A proline sits in the short loop between two strands of our target, a HicA family toxin of a type II toxin-antitoxin system from a Nitrospirota bacterium. An aspartate follows it, glycines lie to either side, and a neighbouring strand offers a tyrosine and an arginine.

The target sequence is: MAKLRDLLAFLRAKGWSEYRHENGSHRVWGHPDGRQITIAIHPGKEIDRPTLAKILKQAGYSLKEFWNR

We start from this 83-residue minibinder: SKEIKKLEKEFIKVIKDDLEKNGLKKLAKEIKKEFDKEAKGVKSASEAKKLFTKIFAKVMSKLSPKALDALFPIMRKLRRMMS

Predicted starting complex, target first:
Amino acid sequence: MAKLRDLLAFLRAKGWSEYRHENGSHRVWGHPDGRQITIAIHPGKEIDRPTLAKILKQAGYSLKEFWNR
Amino acid sequence: SKEIKKLEKEFIKVIKDDLEKNGLKKLAKEIKKEFDKEAKGVKSASEAKKLFTKIFAKVMSKLSPKALDALFPIMRKLRRMMS
């Protein structure tokens, strides 16, 4: 389990920014190299390991990179 | 190529216009100057992608969502040209 704020801080440190809201809990994040991901996250909730791994993989990172930050 | 030069013009225009609209005229002028100087040496889509990524990273936090919505398709077109 991981906190939402730690995931978002990690993504920002890697150059990602949230720039658009979509339906409900969906947020569009972009990287200046042209990549985009959409994250479905509910504020205040912890993120289970499978969901965390999926989001990180979509952004191009491993669980190891996240935990060694 | 003509396609790369067209993307260069579109890319920098979106950025410059948005920065000026947000009251950042000095930054817009500096970014355009840097981009134009470096673009003179760009001969491939790969080189263009490196330049566009560099410039985009410098200004992304200061750009409006509307400008970002216009820039991401430009980056995708450039990516497609690299293969």

Every structure and every shift in binding here comes from prediction, with nothing measured.

The binder's helix 3 covers the loop, target Pro32 and Asp33, with Lys49, Thr53, Phe56, Ala57 and Met60. Helix 4 brings Leu68, Asp69, Phe72, Met75 and Arg76 across the strands, from target Tyr19 and Arg20 to Gly34 and Gln36.

Step 1 combines K49Q, T53Q, M60I and F72L. Lys49 and Thr53 meet target Asp33, Met60 covers Gly30 and Pro32, and Phe72 spans the strands from Tyr19 to Gln36. The prediction: a far worse binder. No reliable placement emerges. Losing the broad phenylalanine ring may contribute, but the four changes cannot be separated.

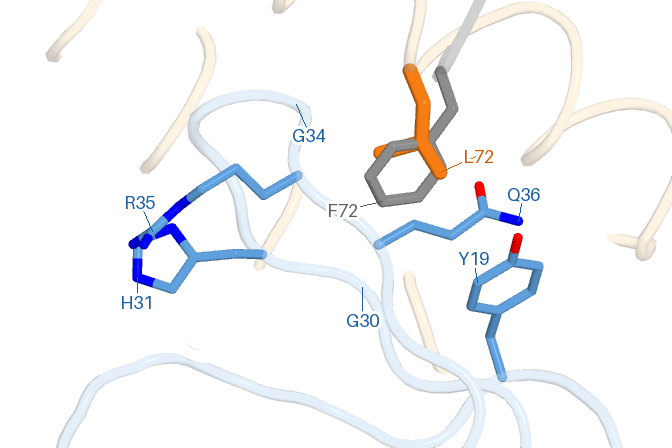
F72L beside target Tyr19, Gly30 and Gln36, with the old side chain gray, the new one orange and target residues blue. Throughout, dashed lines are the polar contacts of just the one model drawn; some don't hold up in repeat predictions, and the text doesn't count them.

Step 2 makes L68N, replacing a helix 4 leucine that leans on target Tyr19. With it, the modelled complex seems more tightly bound, and this becomes the working design. Asn68 still touches Tyr19, while binder Asp69 now packs there too, Pro65 reaches Arg20 and Thr53 reaches Pro32. The smaller, polar side chain may let its neighbours settle differently.

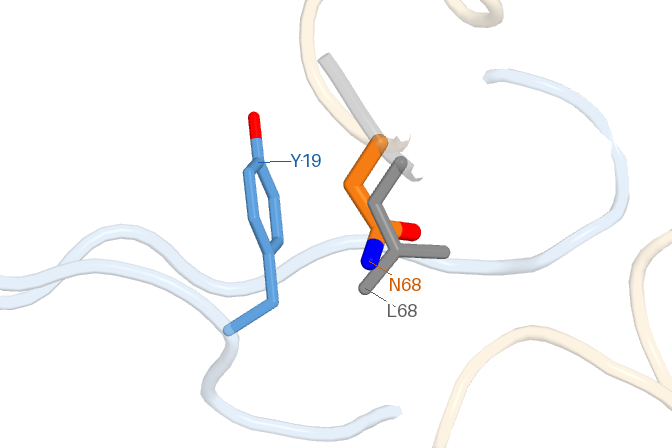
L68N next to target Tyr19.

Step 3 brings K49H, T53Y and F56V, all facing target Pro32 or Asp33, and D69T, where the aspartate hydrogen-bonds to Tyr19 and pairs with Arg20. Relative to the working design, they greatly weaken the predicted association. His49 bonds to the Asp33 backbone, but Val56 only grazes Pro32, and Thr69 loses the hydrogen bond and salt bridge. Those losses plausibly outweigh the gains.

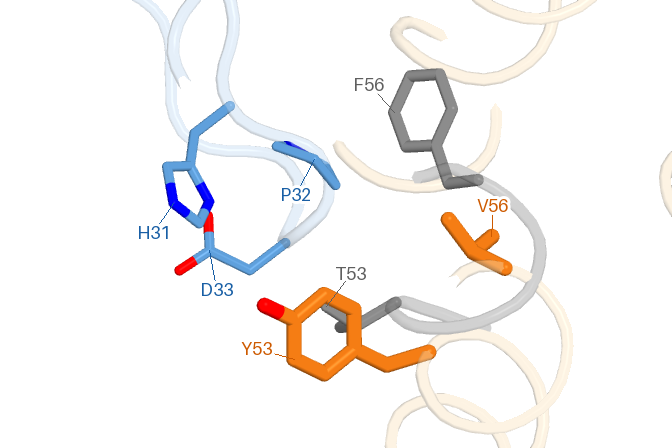
T53Y and F56V facing target His31, Pro32 and Asp33.

Step 4 is M60Y, at the helix 3 methionine lying over target Gly30, His31 and Pro32. Swapped into the working design, it severely impairs predicted binding. The model finds no dependable pose; perhaps a rigid ring, among these neighbours, cannot adapt as methionine does.

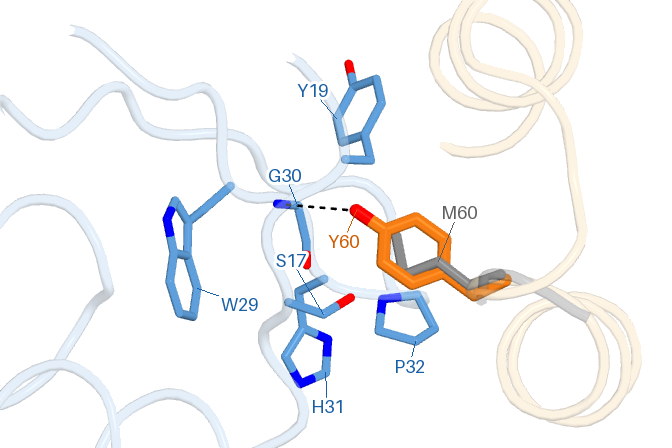
M60Y near target Gly30, His31 and Pro32.

Step 5 joins F56Q, A57Q, M75F and R79K. Phe56 and Ala57 rest on target Pro32, while Met75 covers Asp33 and Gly34, which Arg79 merely brushes. The computed result: a much worse binder. Its position is unresolved, so lost nonpolar cover on the proline is only a suspect.

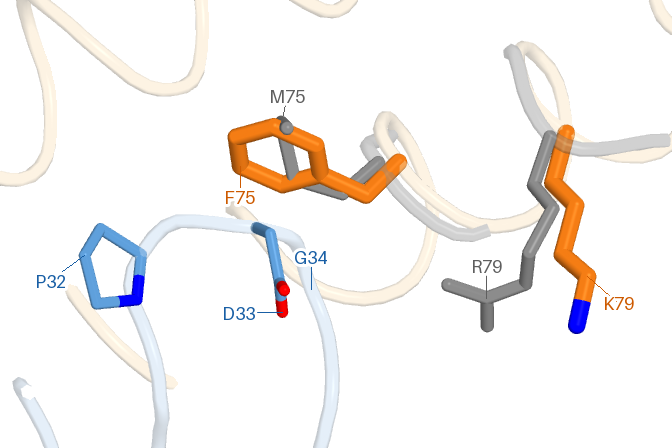
M75F and R79K, laid onto the earlier pose, by target Pro32, Asp33 and Gly34.

Step 6 makes F56S, N68V, D69Q and R76Q. Phe56 touches target Pro32, Asn68 and Asp69 share Tyr19, Asp69 also pairs with Arg20, and Arg76 hydrogen-bonds to Gln36. With these changes, the predicted complex seems far more loosely bound. There is no trustworthy interface to inspect, though removing an aromatic contact and a charge pair together is probably costly.

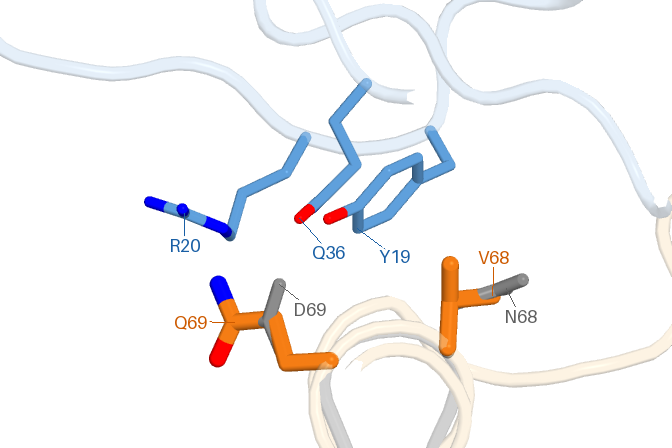
D69Q and N68V, laid onto the earlier pose, with target Tyr19, Arg20 and Gln36.

Step 7 tries A57Y, N68K, R76E and R79F. The old residues meet target Pro32, Tyr19, Gln36 and, faintly, Asp33 and Gly34. Against the working design, the set sharply weakens the computed association. The binder has no settled location, leaving added bulk and altered charge as untested explanations.

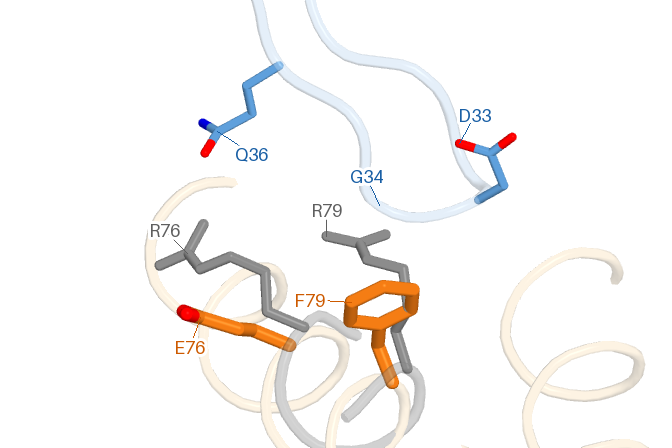
R79F and R76E, laid onto the earlier pose, near target Asp33, Gly34 and Gln36.

Step 8 is A57V, where the binder's alanine touches target Pro32. This change impairs predicted binding. Valine keeps the proline contact, but binder Met60 loses target His31. Branching close to the backbone suits a helix poorly and may disturb the packing nearby.

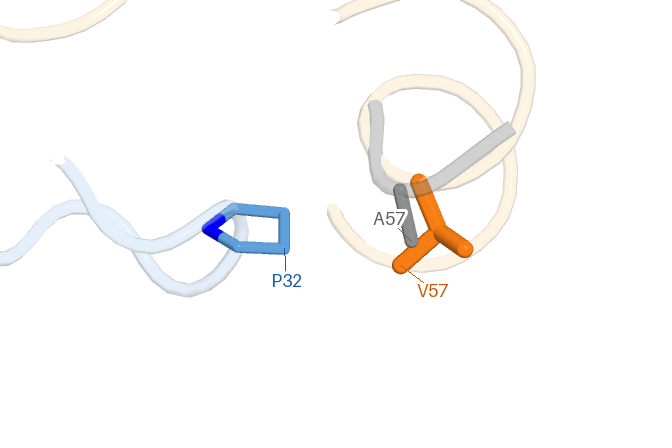
A57V against target Pro32.

Step 9, M60R, replaces the methionine over target Gly30, His31 and Pro32. The prediction: a worse binder. Arg60 hydrogen-bonds to target Ser17 and the Gly15 backbone and still touches Pro32, but leaves Gly30 and His31. The new polar bonds apparently do not repay uncovering that stretch of strand.

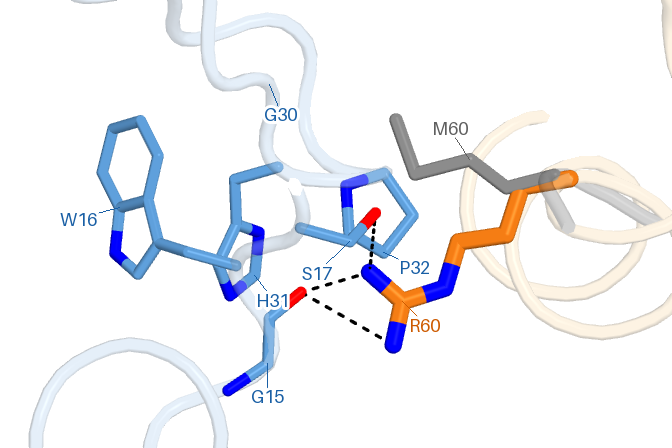
M60R among target Gly15, Ser17, Gly30 and Pro32.

Step 10 makes P65Y, early in helix 4, where the proline rests on target Arg20. With it, the modelled complex seems much more loosely bound. Tyr65 reaches both Tyr19 and Arg20, but binder Asp69 stops packing against them, suggesting that the ring intrudes on its neighbour's site.

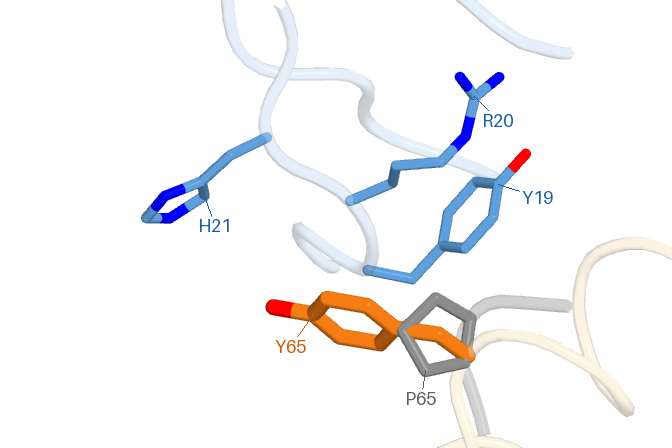
P65Y beside target Tyr19, Arg20 and His21.

Step 11 combines K49Q, P65E, D69N and F72Y. Lys49 skims target Asp33, Pro65 meets Arg20, Asp69 holds Tyr19 and Arg20, and Phe72 spans the strands. Relative to the working design, they greatly weaken the predicted association. Glu65 finds no stable partner, Asn69 loses the salt bridge and hydrogen bond, and Tyr72 shifts from Gly34 and Gln36 toward Ser17 and Pro32. Helix 4 seems to have slipped, though no single change can be blamed.

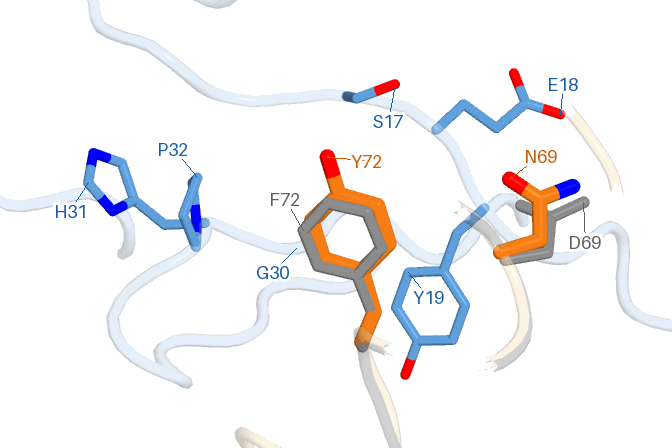
F72Y and D69N, with the old binder laid onto the new pose, near target Ser17, Tyr19 and Pro32.

Step 12, R79G, removes a helix 4 side chain that only brushes target Asp33 and Gly34. The change leaves predicted binding about the same and is not kept. Glycine makes no lasting contact, so the arginine probably contributes little at this stage.

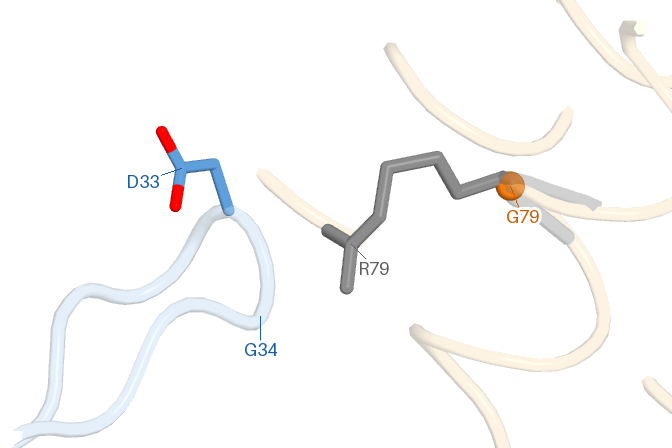
R79G near target Asp33 and Gly34.

Step 13 takes M75F alone, at the helix 4 methionine covering target Asp33 and Gly34. The computed result: a better binder, and the new working design. Phe75 covers the same residues, while binder Arg79 gains a hydrogen bond to the Gly34 backbone and Arg76 loses its bond to Gln36. Glycine leaves its backbone exposed, which likely suits a flat ring. The group in step 5 concealed this benefit.

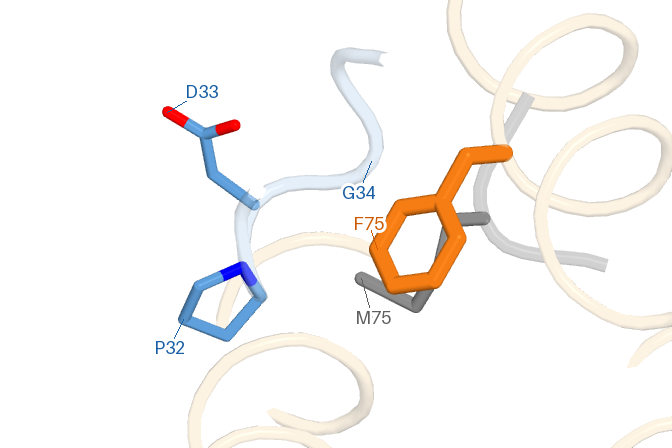
M75F over target Pro32, Asp33 and Gly34.

Step 14 is F56M, at the helix 3 ring resting on target Pro32. With it, the predicted complex seems more loosely bound. Methionine still reaches the proline, so the difference may lie in the quality of the contact: aromatic faces stack well against proline rings.

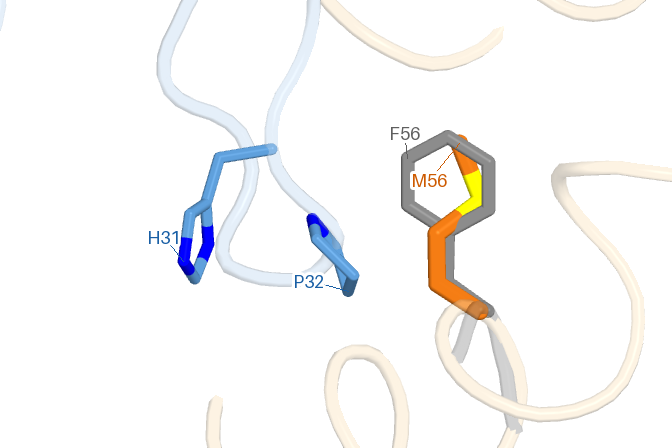
F56M beside target His31 and Pro32.

Step 15 repeats M60Y, now with Phe75 present and the methionine still over target Gly30, His31 and Pro32. Against the working design, it greatly weakens the computed association. Again no reliable pose appears, so Phe75 alone evidently does not accommodate the tyrosine.

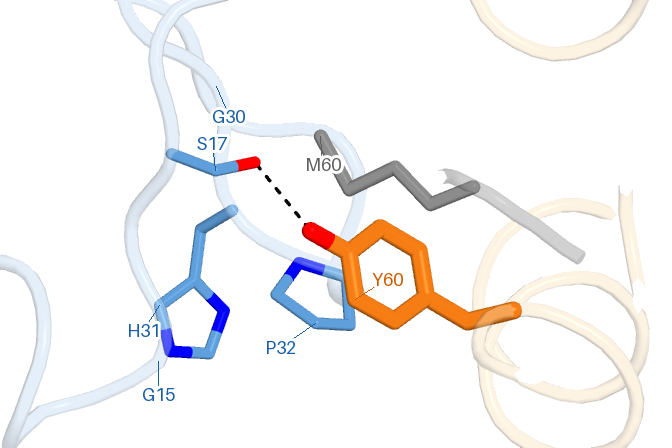
M60Y with target Ser17, Gly30, His31 and Pro32.

Step 16 makes K49H, where the helix 3 lysine hardly reaches target Asp33. The change does not appreciably alter predicted binding, and lysine stays. His49 packs against Asp33 and hydrogen-bonds to its backbone, but at the interface rim such a bond may simply replace one to water.

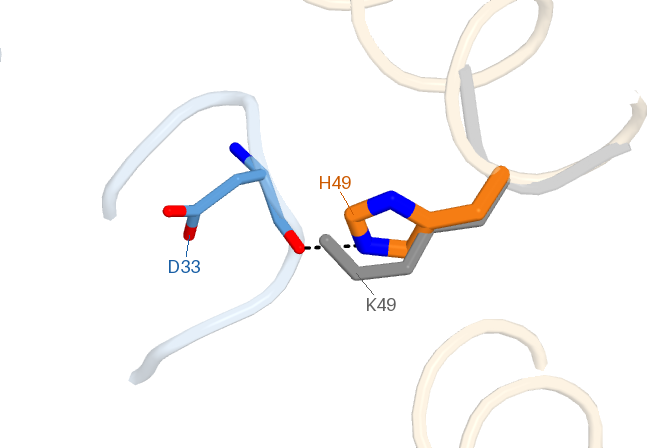
K49H next to target Asp33.

Step 17 combines S46A, A57K, M60Y and N68L. Ser46 has no regular target partner, Ala57 touches Pro32, Met60 covers Gly30 through Pro32, and Asn68 meets Tyr19. With these changes, the modelled complex seems more tightly bound, and all four are carried forward.

Tyr60 keeps the methionine's contacts and hydrogen-bonds to the Gly30 backbone. Lys57 extends along Pro32 to Asp33, the restored Leu68 sits on Tyr19, and Ala46 stays out of contact. Binder Arg76 also regains its bond to Gln36. Since tyrosine fares badly twice alone, its companions presumably make the difference. Lysine near the acidic Asp33 is an attractive explanation, but no variant isolates it.

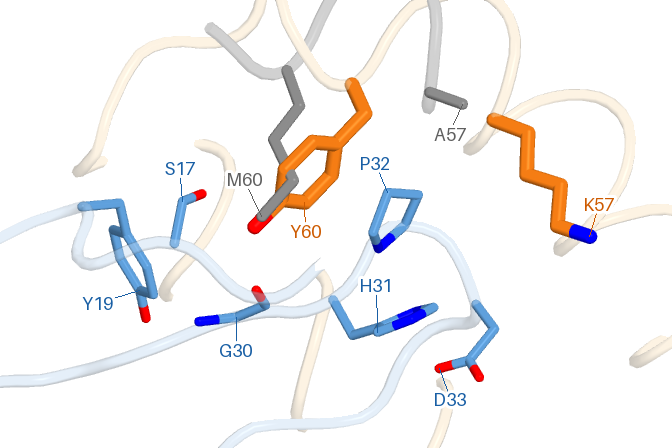
M60Y and A57K along target Gly30, His31, Pro32 and Asp33.

Step 18 is F72P, at the ring spanning target Tyr19, Gly30, Gly34, Arg35 and Gln36. Relative to the working design, it drastically weakens the predicted association. The binder cannot be placed with confidence. Proline removes the broad contact and probably distorts helix 4 as well.

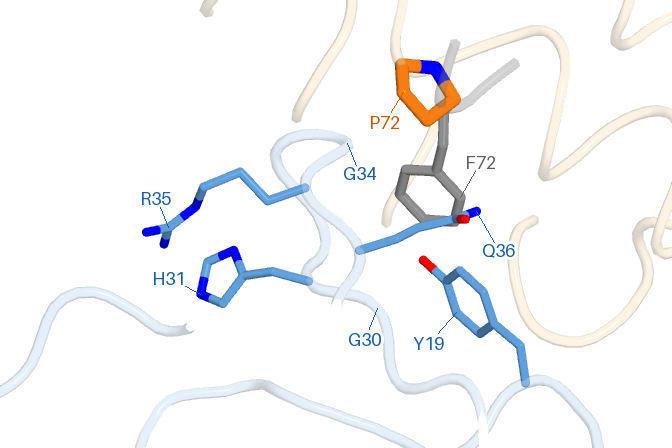
F72P amid target Tyr19, Gly30, Gly34 and Gln36.

Step 19, K57E, reverses the charge of the lysine lying along target Pro32 and Asp33. Swapped into the working design, it severely impairs predicted binding. No convincing pose remains. Repulsion from Asp33 is a reasonable inference, particularly as neutral alanine serves here in earlier designs.

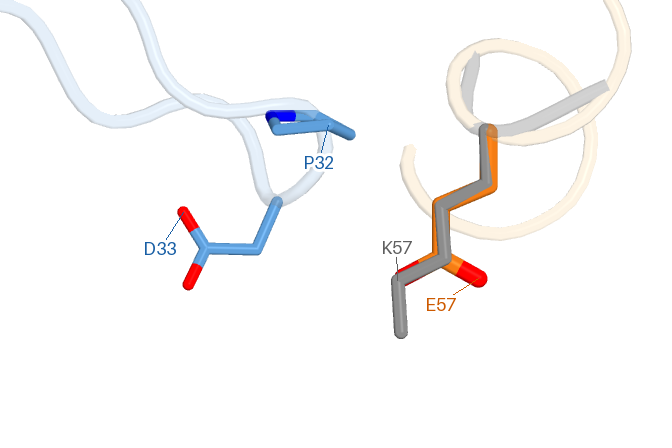
K57E, laid onto the earlier pose, by target Pro32 and Asp33.

The best design is the one from step 17, which differs from the start by S46A, A57K, M60Y and M75F. It has a confidently modelled interface and is predicted to bind far better than the starting design.

Its sequence is: SKEIKKLEKEFIKVIKDDLEKNGLKKLAKEIKKEFDKEAKGVKSAAEAKKLFTKIFKKVYSKLSPKALDALFPIFRKLRRMMS

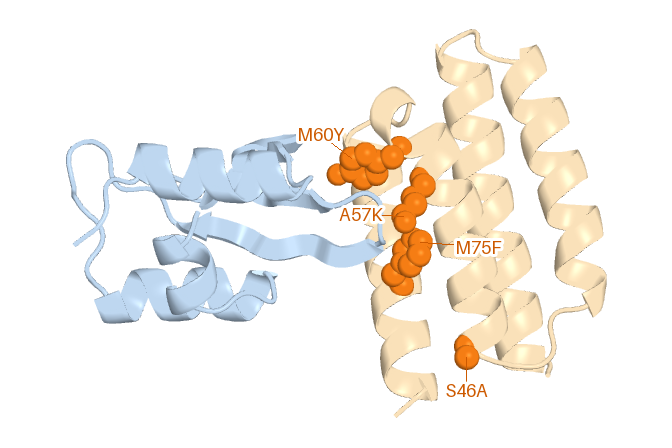
The final complex, with the target pale blue, the binder pale orange and side chains that differ from the start as orange spheres.

For this target, the predictions favor aromatic faces over the proline and the exposed glycines: binder Phe56 on Pro32, Phe72 across the strands and Phe75 on Gly34. Position 60 should cover target Gly30 through Pro32, with methionine or, given the accompanying changes at 46, 57 and 68, tyrosine. Around that core they favor complementary polar groups, with binder Asp69 at target Tyr19 and Arg20, Lys57 near Asp33 and Arg76 toward Gln36. Binder position 68 takes asparagine or leucine according to context, while 49 and 79 seem permissive in the single changes tried.

They argue against glutamate or valine at 57, arginine at 60, a bulky ring at 65, proline at 72 and giving up the ring at 56. Every replacement of Asp69 also fares badly, although always alongside other changes. Above all, they favor keeping the target's loop and strands closely covered over trading that cover for extra hydrogen bonds.